The starting design is a 90-residue minibinder that lays its first and third helices against a largely helical, positively charged face of its target, a DinB family protein from a Dehalococcoidia bacterium. All structures and binding effects described here are computed predictions, not experimental findings.

Target sequence: MEREMPEDSIALLLTQIDGARAELRALLRGLPEQAITQRPPSGKWSVLENVRHLLFAKQAHIAKLLRERPAWSPLGFTPESMRATRKLPEITADGPGIDGVWAAWDDVHQGTVRRVNAARPPETERALTRHLKHLQAHQLVIERLVRQRSK

Starting binder sequence: DDDDDDDLEEFIILLYELLDELEEAEDDMDPREFQEMLDEFEEILSRFKAANDDDDADGDDDDDSPSPFAAFIQLFQQELDYFRKKFKKQ

Backbone model:
Amino acid sequence: MEREMPEDSIALLLTQIDGARAELRALLRGLPEQAITQRPPSGKWSVLENVRHLLFAKQAHIAKLLRERPAWSPLGFTPESMRATRKLPEITADGPGIDGVWAAWDDVHQGTVRRVNAARPPETERALTRHLKHLQAHQLVIERLVRQRSK
Amino acid sequence: DDDDDDDLEEFIILLYELLDELEEAEDDMDPREFQEMLDEFEEILSRFKAANDDDDADGDDDDDSPSPFAAFIQLFQQELDYFRKKFKKQ
């Protein structure tokens, strides 16, 4: 039934993206800073690194959809910097804290929603579907990291 | 203890990293090289499916706790199909 109103599908996807972000924020709110910033013993990304990547990914996905050149936030993570493994720029105490990363992500998100709603190019539904799934994939990782720390 | 879930989550993250690479390359890469990249990514997924066809999952069971990973893998396949069709030559 949603197929009879395409704009409803886009609004639904944007709502789902908002919901996933809200769930993540609630999950992180109760965590001590070290649980957010430290990598697990396996060496995989910390919670903070995952969130910084989500900031980067939103800019990348939406810039492609809108055919814009993004104003890259310096707080994001790219896959290339992660592949280099030694060049994690700001995971240290001198790097951005979760509140700063979240504020940057919120700002990008609000601008993104506004611009996507105003333009709605032909690939909007596909791009948002992919964006939502990418967000949810990292959400699964973050939730696992949180559960593992409570042993 | 939960090494299997860690491996699956890591693989899902890899798949979505590959999608990001595809999207970045789409505008700049030679069409034949892009097609080869698509072929490589489909092979990666095919090998994963073959290796994980062991079935302590109750694969055909209609249990309402499906693997949370299935939807991610399905979208990855759909995105590969989308890019293949878009890069034509049909």

In the binder's first helix, Ile13 rests against the target's Ala137, His138 and Val141, while acidic side chains pair with the target's Lys44, Lys64, Arg130 and Arg144. From the third helix, Phe72, Leu75 and Tyr82 cover a stretch of the target between Glu123 and Leu140. Substitutions always refer to the binder.

With E10H/E23T in place, the binder is predicted to fall far below the starting design. Glu10 pairs with the target's Lys44, and Glu23 with its Arg130; without them, no reliable bound arrangement emerges. Losing negative charge against a basic surface is a plausible cause, though either substitution could be responsible.

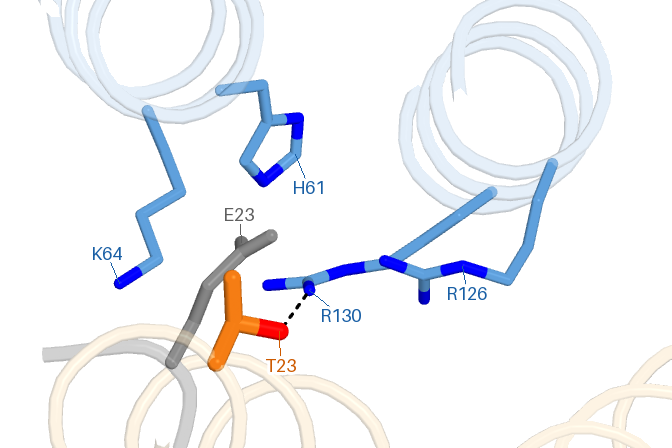
E23T near the target's His61, Lys64, Arg126 and Arg130, with the old side chain gray, the new one orange and target residues blue. Only one of the repeated predictions is pictured each time, with dashes for its possible hydrogen bonds; the discussion ignores those that don't recur across predictions.

Y16H/L75F is evaluated next, and it helps predicted binding. His16 keeps the tyrosine's place against the target's Lys133 and His134, and Phe75 keeps the leucine's against Thr129, Arg130 and Lys133. The broader ring at 75 may cover these side chains more fully, but the two effects cannot be separated. Both substitutions carry forward.

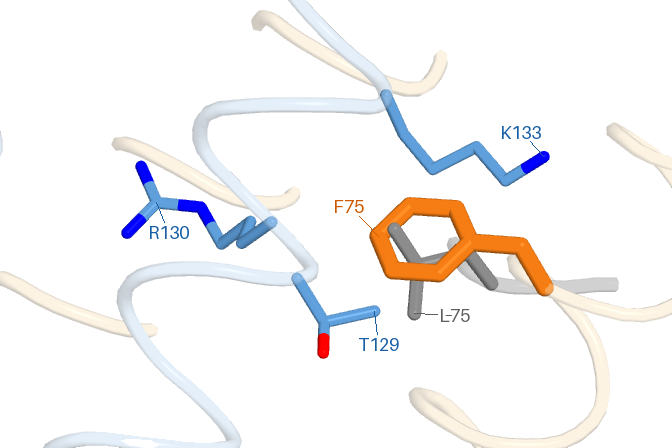
L75F beside the target's Thr129, Arg130 and Lys133.

The A71D variant brings no predicted gain or loss against the best design so far. Alanine and aspartate alike only graze the target's Lys133, so the new charge finds no firm partner. Ala71 stays.

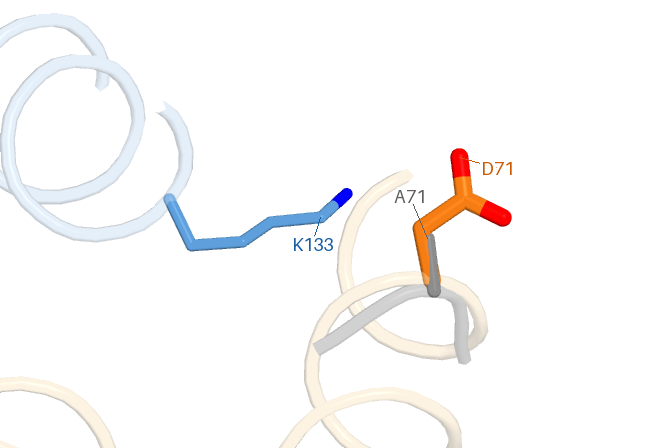
A71D beside the target's Lys133.

For F72L/F83Y, the computation gives much weaker binding, and the binder cannot be placed with confidence. Phe72 spans the target's Lys133, Gln136, Ala137 and Leu140, whereas Phe83 merely brushes Arg126. Shrinking the central ring is the likelier cause, although that remains an inference. Both phenylalanines stay.

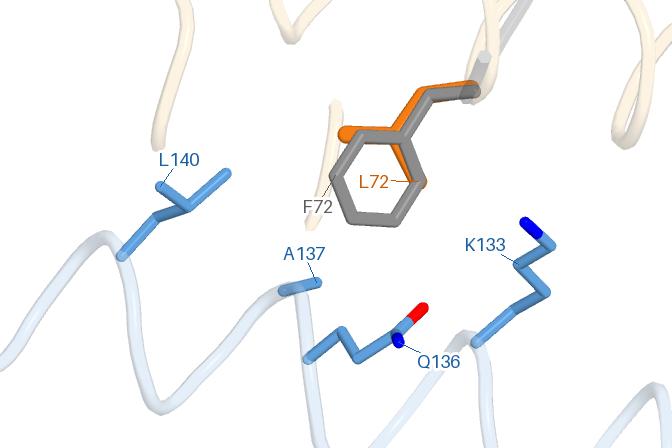
F72L among the target's Lys133, Gln136, Ala137 and Leu140.

If H16D/F75K is made, binding is expected to be far poorer. The two rings flanking the target's Lys133 give way to charged groups, and no dependable complex forms in the model. Aspartate offers little surface for packing, and lysine would face the target's Arg130 and Lys133, so either could do harm. The pair is rejected.

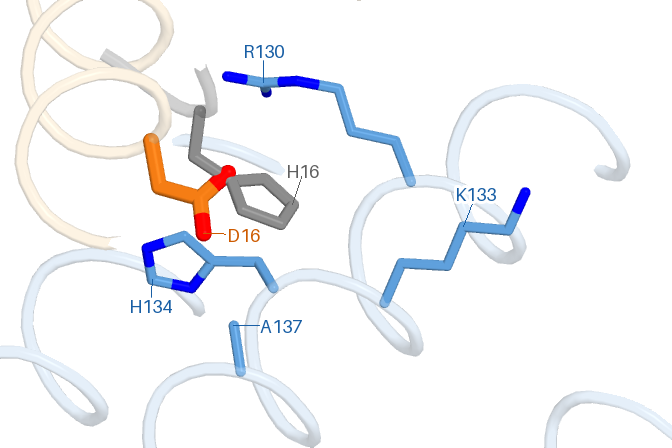
H16D near the target's Arg130, Lys133, His134 and Ala137.

Carrying H16Y/F83Q, the binder is predicted to underperform the best design so far by a wide margin. Restored Tyr16 lies against the target's Lys133 and His134 and hydrogen-bonds to the latter's backbone, while Gln83, like phenylalanine, scarcely reaches Arg126. Binder Asp6 loses a salt bridge to Lys44, but the contacts do not explain so large a drop. Phe83 might support the binder's own fold. Neither substitution is kept.

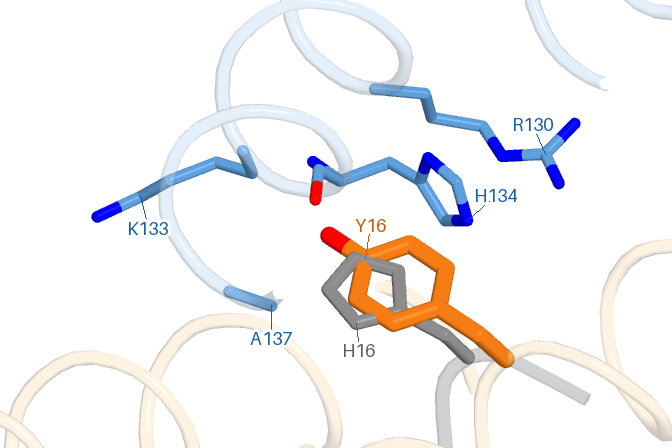
H16Y near the target's Arg130, Lys133, His134 and Ala137.

Evaluated alone, Y82R badly hurts predicted binding. Tyr82 lies along the target's Arg126, and arginine keeps that contact while bringing like charges together. Repulsion, along with the loss of the ring, probably accounts for the result, and the substitution is dropped.

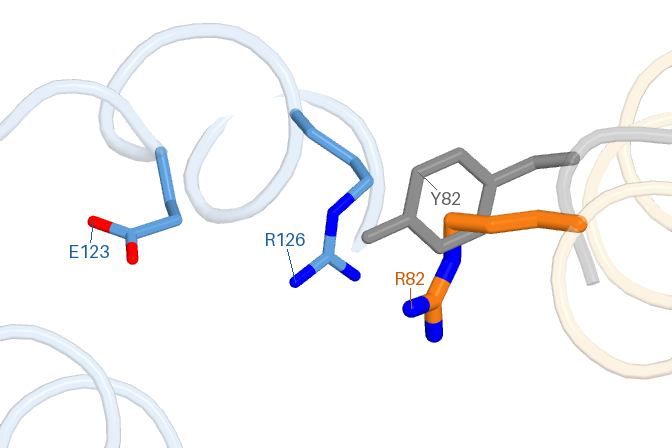
Y82R beside the target's Glu123 and Arg126.

The E9I/Y82W variant is modelled to bind better and becomes the best design so far. Ile9 takes over the glutamate's contacts with the target's Leu140 and Arg144, offering a nonpolar surface that should suit the leucine. Trp82 sets a larger ring against Arg126, and aromatic faces often pair well with arginine. Either or both may supply the gain.

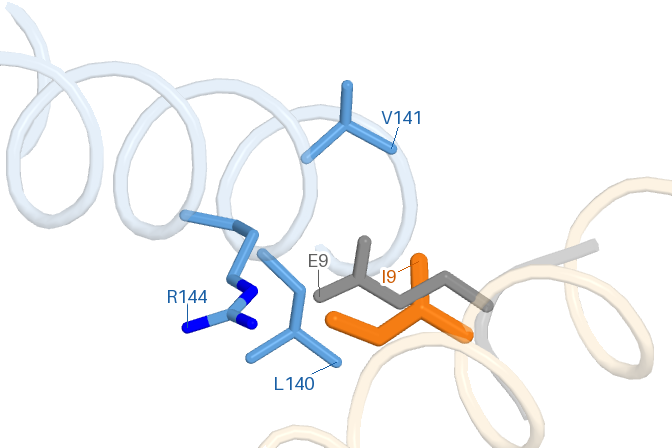
E9I beside the target's Leu140, Val141 and Arg144.

Computed for E26R: tighter binding to the target. By this stage Glu26 has no lasting partner, whereas Arg26 forms a salt bridge with the target's Glu123. Binder Asp27 also gains one with Arg67. These pairings seem to outweigh the nearby positive charge of the target's Arg126, and Arg26 is kept.

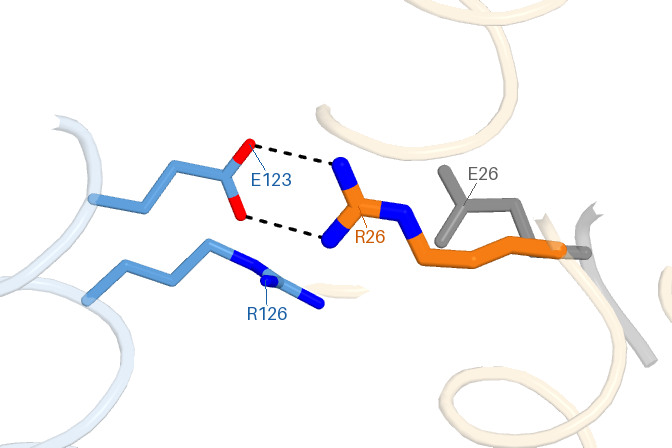
E26R beside the target's Glu123 and Arg126.

If E24Q is made, binding is likely to be comparable. Glu24 forms a salt bridge with the target's Arg86, while glutamine only skims Lys64. That bridge appears dispensable, as solvent-exposed ion pairs often are. With nothing gained, Glu24 stays.

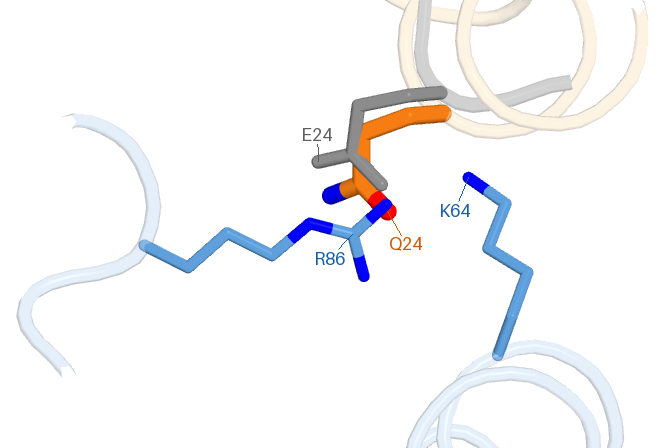
E24Q near the target's Lys64 and Arg86.

With I12M/I13V in place, the binder roughly matches the best design so far in predicted binding. Met12 extends from the target's Ala137 to Leu140, while the shorter Val13 withdraws from Ala137 and His138 and hardly meets Val141. The changes might cancel, or each might matter little. Both isoleucines remain.

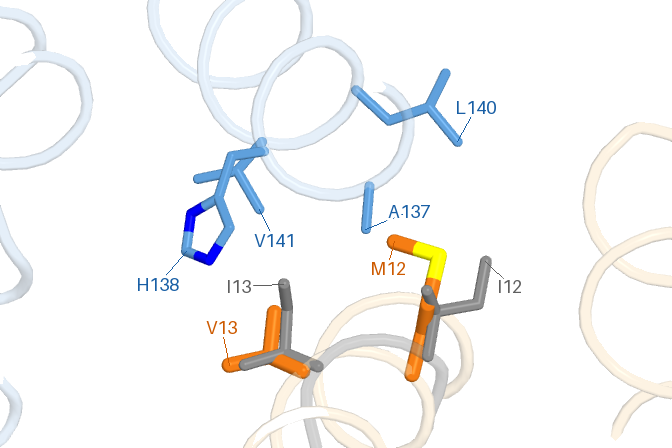
I12M/I13V against the target's Ala137, His138, Leu140 and Val141.

D5V neither helps nor hurts predicted binding. Asp5 sits at the fringe of the target's Arg147. Valine instead leans on Arg144, but binder Asp6 stops packing there, so one contact may simply replace another. Asp5 is retained.

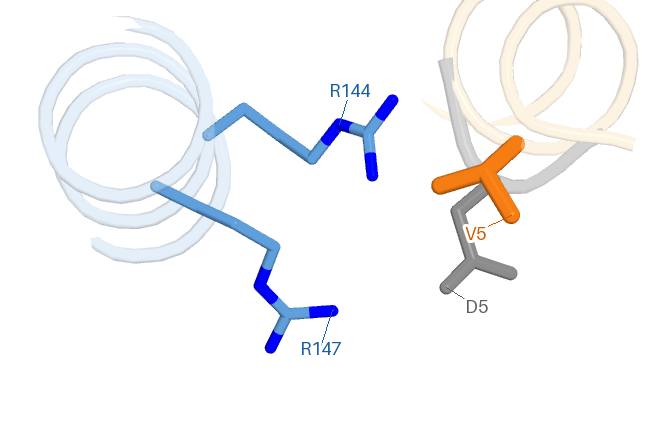
D5V near the target's Arg144 and Arg147.

The E23A variant is predicted to bind worse and is dropped. Glu23 now pairs with the target's Arg126 and nestles against Lys64 and Arg130; alanine keeps only the backbone hydrogen bond to Lys64. The salt bridges from binder Asp20 to Arg130 and from binder Arg26 to Glu123 also vanish, suggesting that Glu23 organizes a wider charged network.

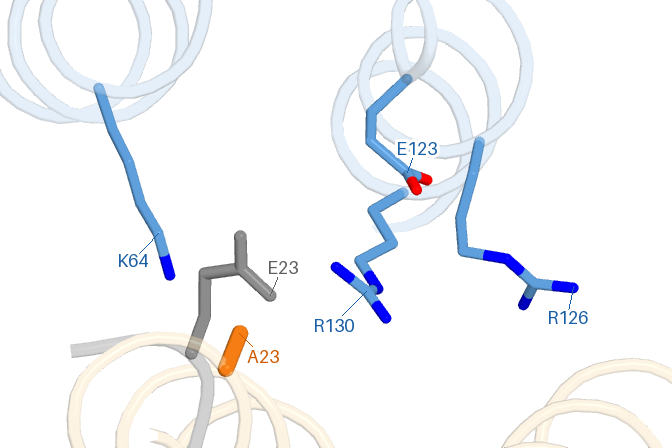
E23A among the target's Lys64, Glu123, Arg126 and Arg130.

For I12M alone, computed binding is essentially unaltered, and Ile12 stays. Methionine again adds the target's Leu140 to the contact with Ala137, without benefit. This suggests that it was not masking a large penalty from I13V earlier.

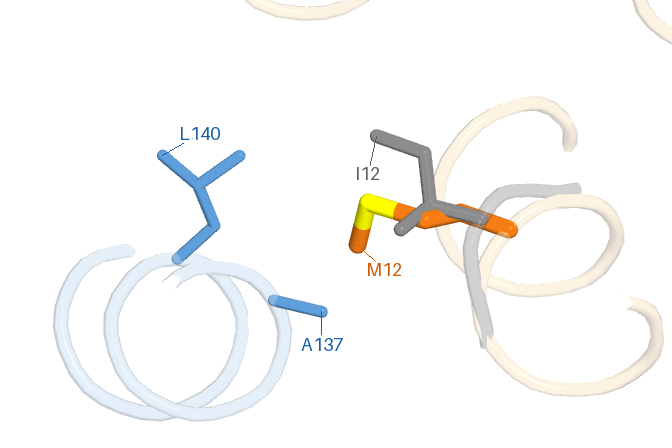
I12M beside the target's Ala137 and Leu140.

If E10D/I12L is made, binding is expected to be about the same. Asp10 keeps the salt bridge to the target's Lys44 and adds one to Arg144, which binder Asp6 gives up. Leu12 meets Ala137 as isoleucine does. The chemistry is largely conserved, and neither substitution is adopted.

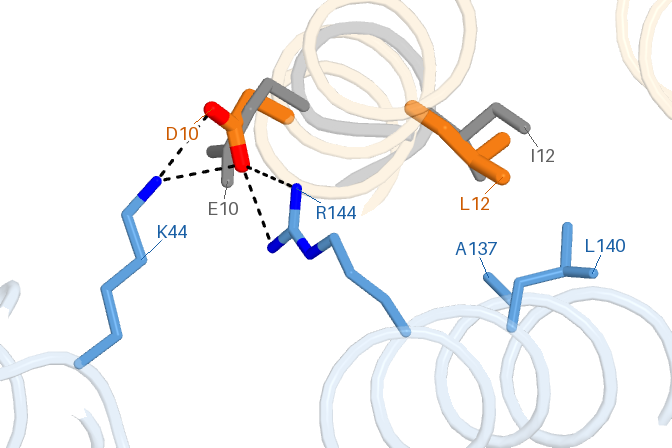
E10D/I12L near the target's Lys44, Ala137, Leu140 and Arg144.

With I13V/E23Q, the binder is predicted to underperform the best design so far. Val13 again pulls back from the target. Gln23 still lies against the target's Lys64 and Arg130 but loses the Arg126 salt bridge and the backbone hydrogen bond to Lys64. Because I13V was tolerated alongside I12M, the missing charge at 23 is the likelier cause. Both are discarded.

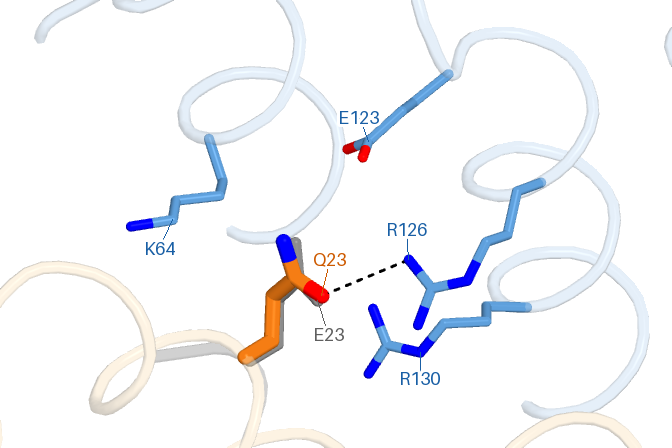
E23Q among the target's Lys64, Glu123, Arg126 and Arg130.

The best design overall carries E9I/Y16H/E26R/L75F/Y82W. It is predicted to bind far better than the starting design, with a confidently modelled interface.

Final binder sequence: DDDDDDDLIEFIILLHELLDELEEARDDMDPREFQEMLDEFEEILSRFKAANDDDDADGDDDDDSPSPFAAFIQFFQQELDWFRKKFKKQ

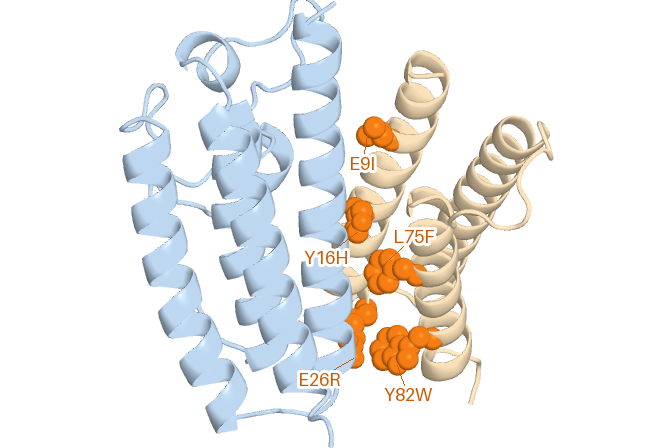
The final complex, with the target pale blue, the binder pale orange and side chains that differ from the start as orange spheres.

Against this target, the predictions favor aromatic rings along the binder's third helix: Phe72 over the target's Ala137 and Leu140, Phe75 against Arg130 and Lys133, and Trp82 on Arg126. In the first helix they favor His16 beside the target's Lys133 and His134, with nonpolar side chains at 9, 12 and 13 covering the patch from Ala137 to Val141. Several of these preferences rest on paired substitutions, so their individual weights are uncertain.

Charge should match its local partner. The models favor glutamate at 23 among the target's basic residues and arginine at 26 within reach of Glu123, and they retain acids at 10, 20, 27 and 79. Positions 5, 12, 24 and 71 tolerate the substitutions tried. The predictions argue against neutralizing Glu23 or placing a positive charge at 82, and, less directly, against shrinking Phe72, replacing Phe83, or trading the rings at 16 and 75 for charged side chains.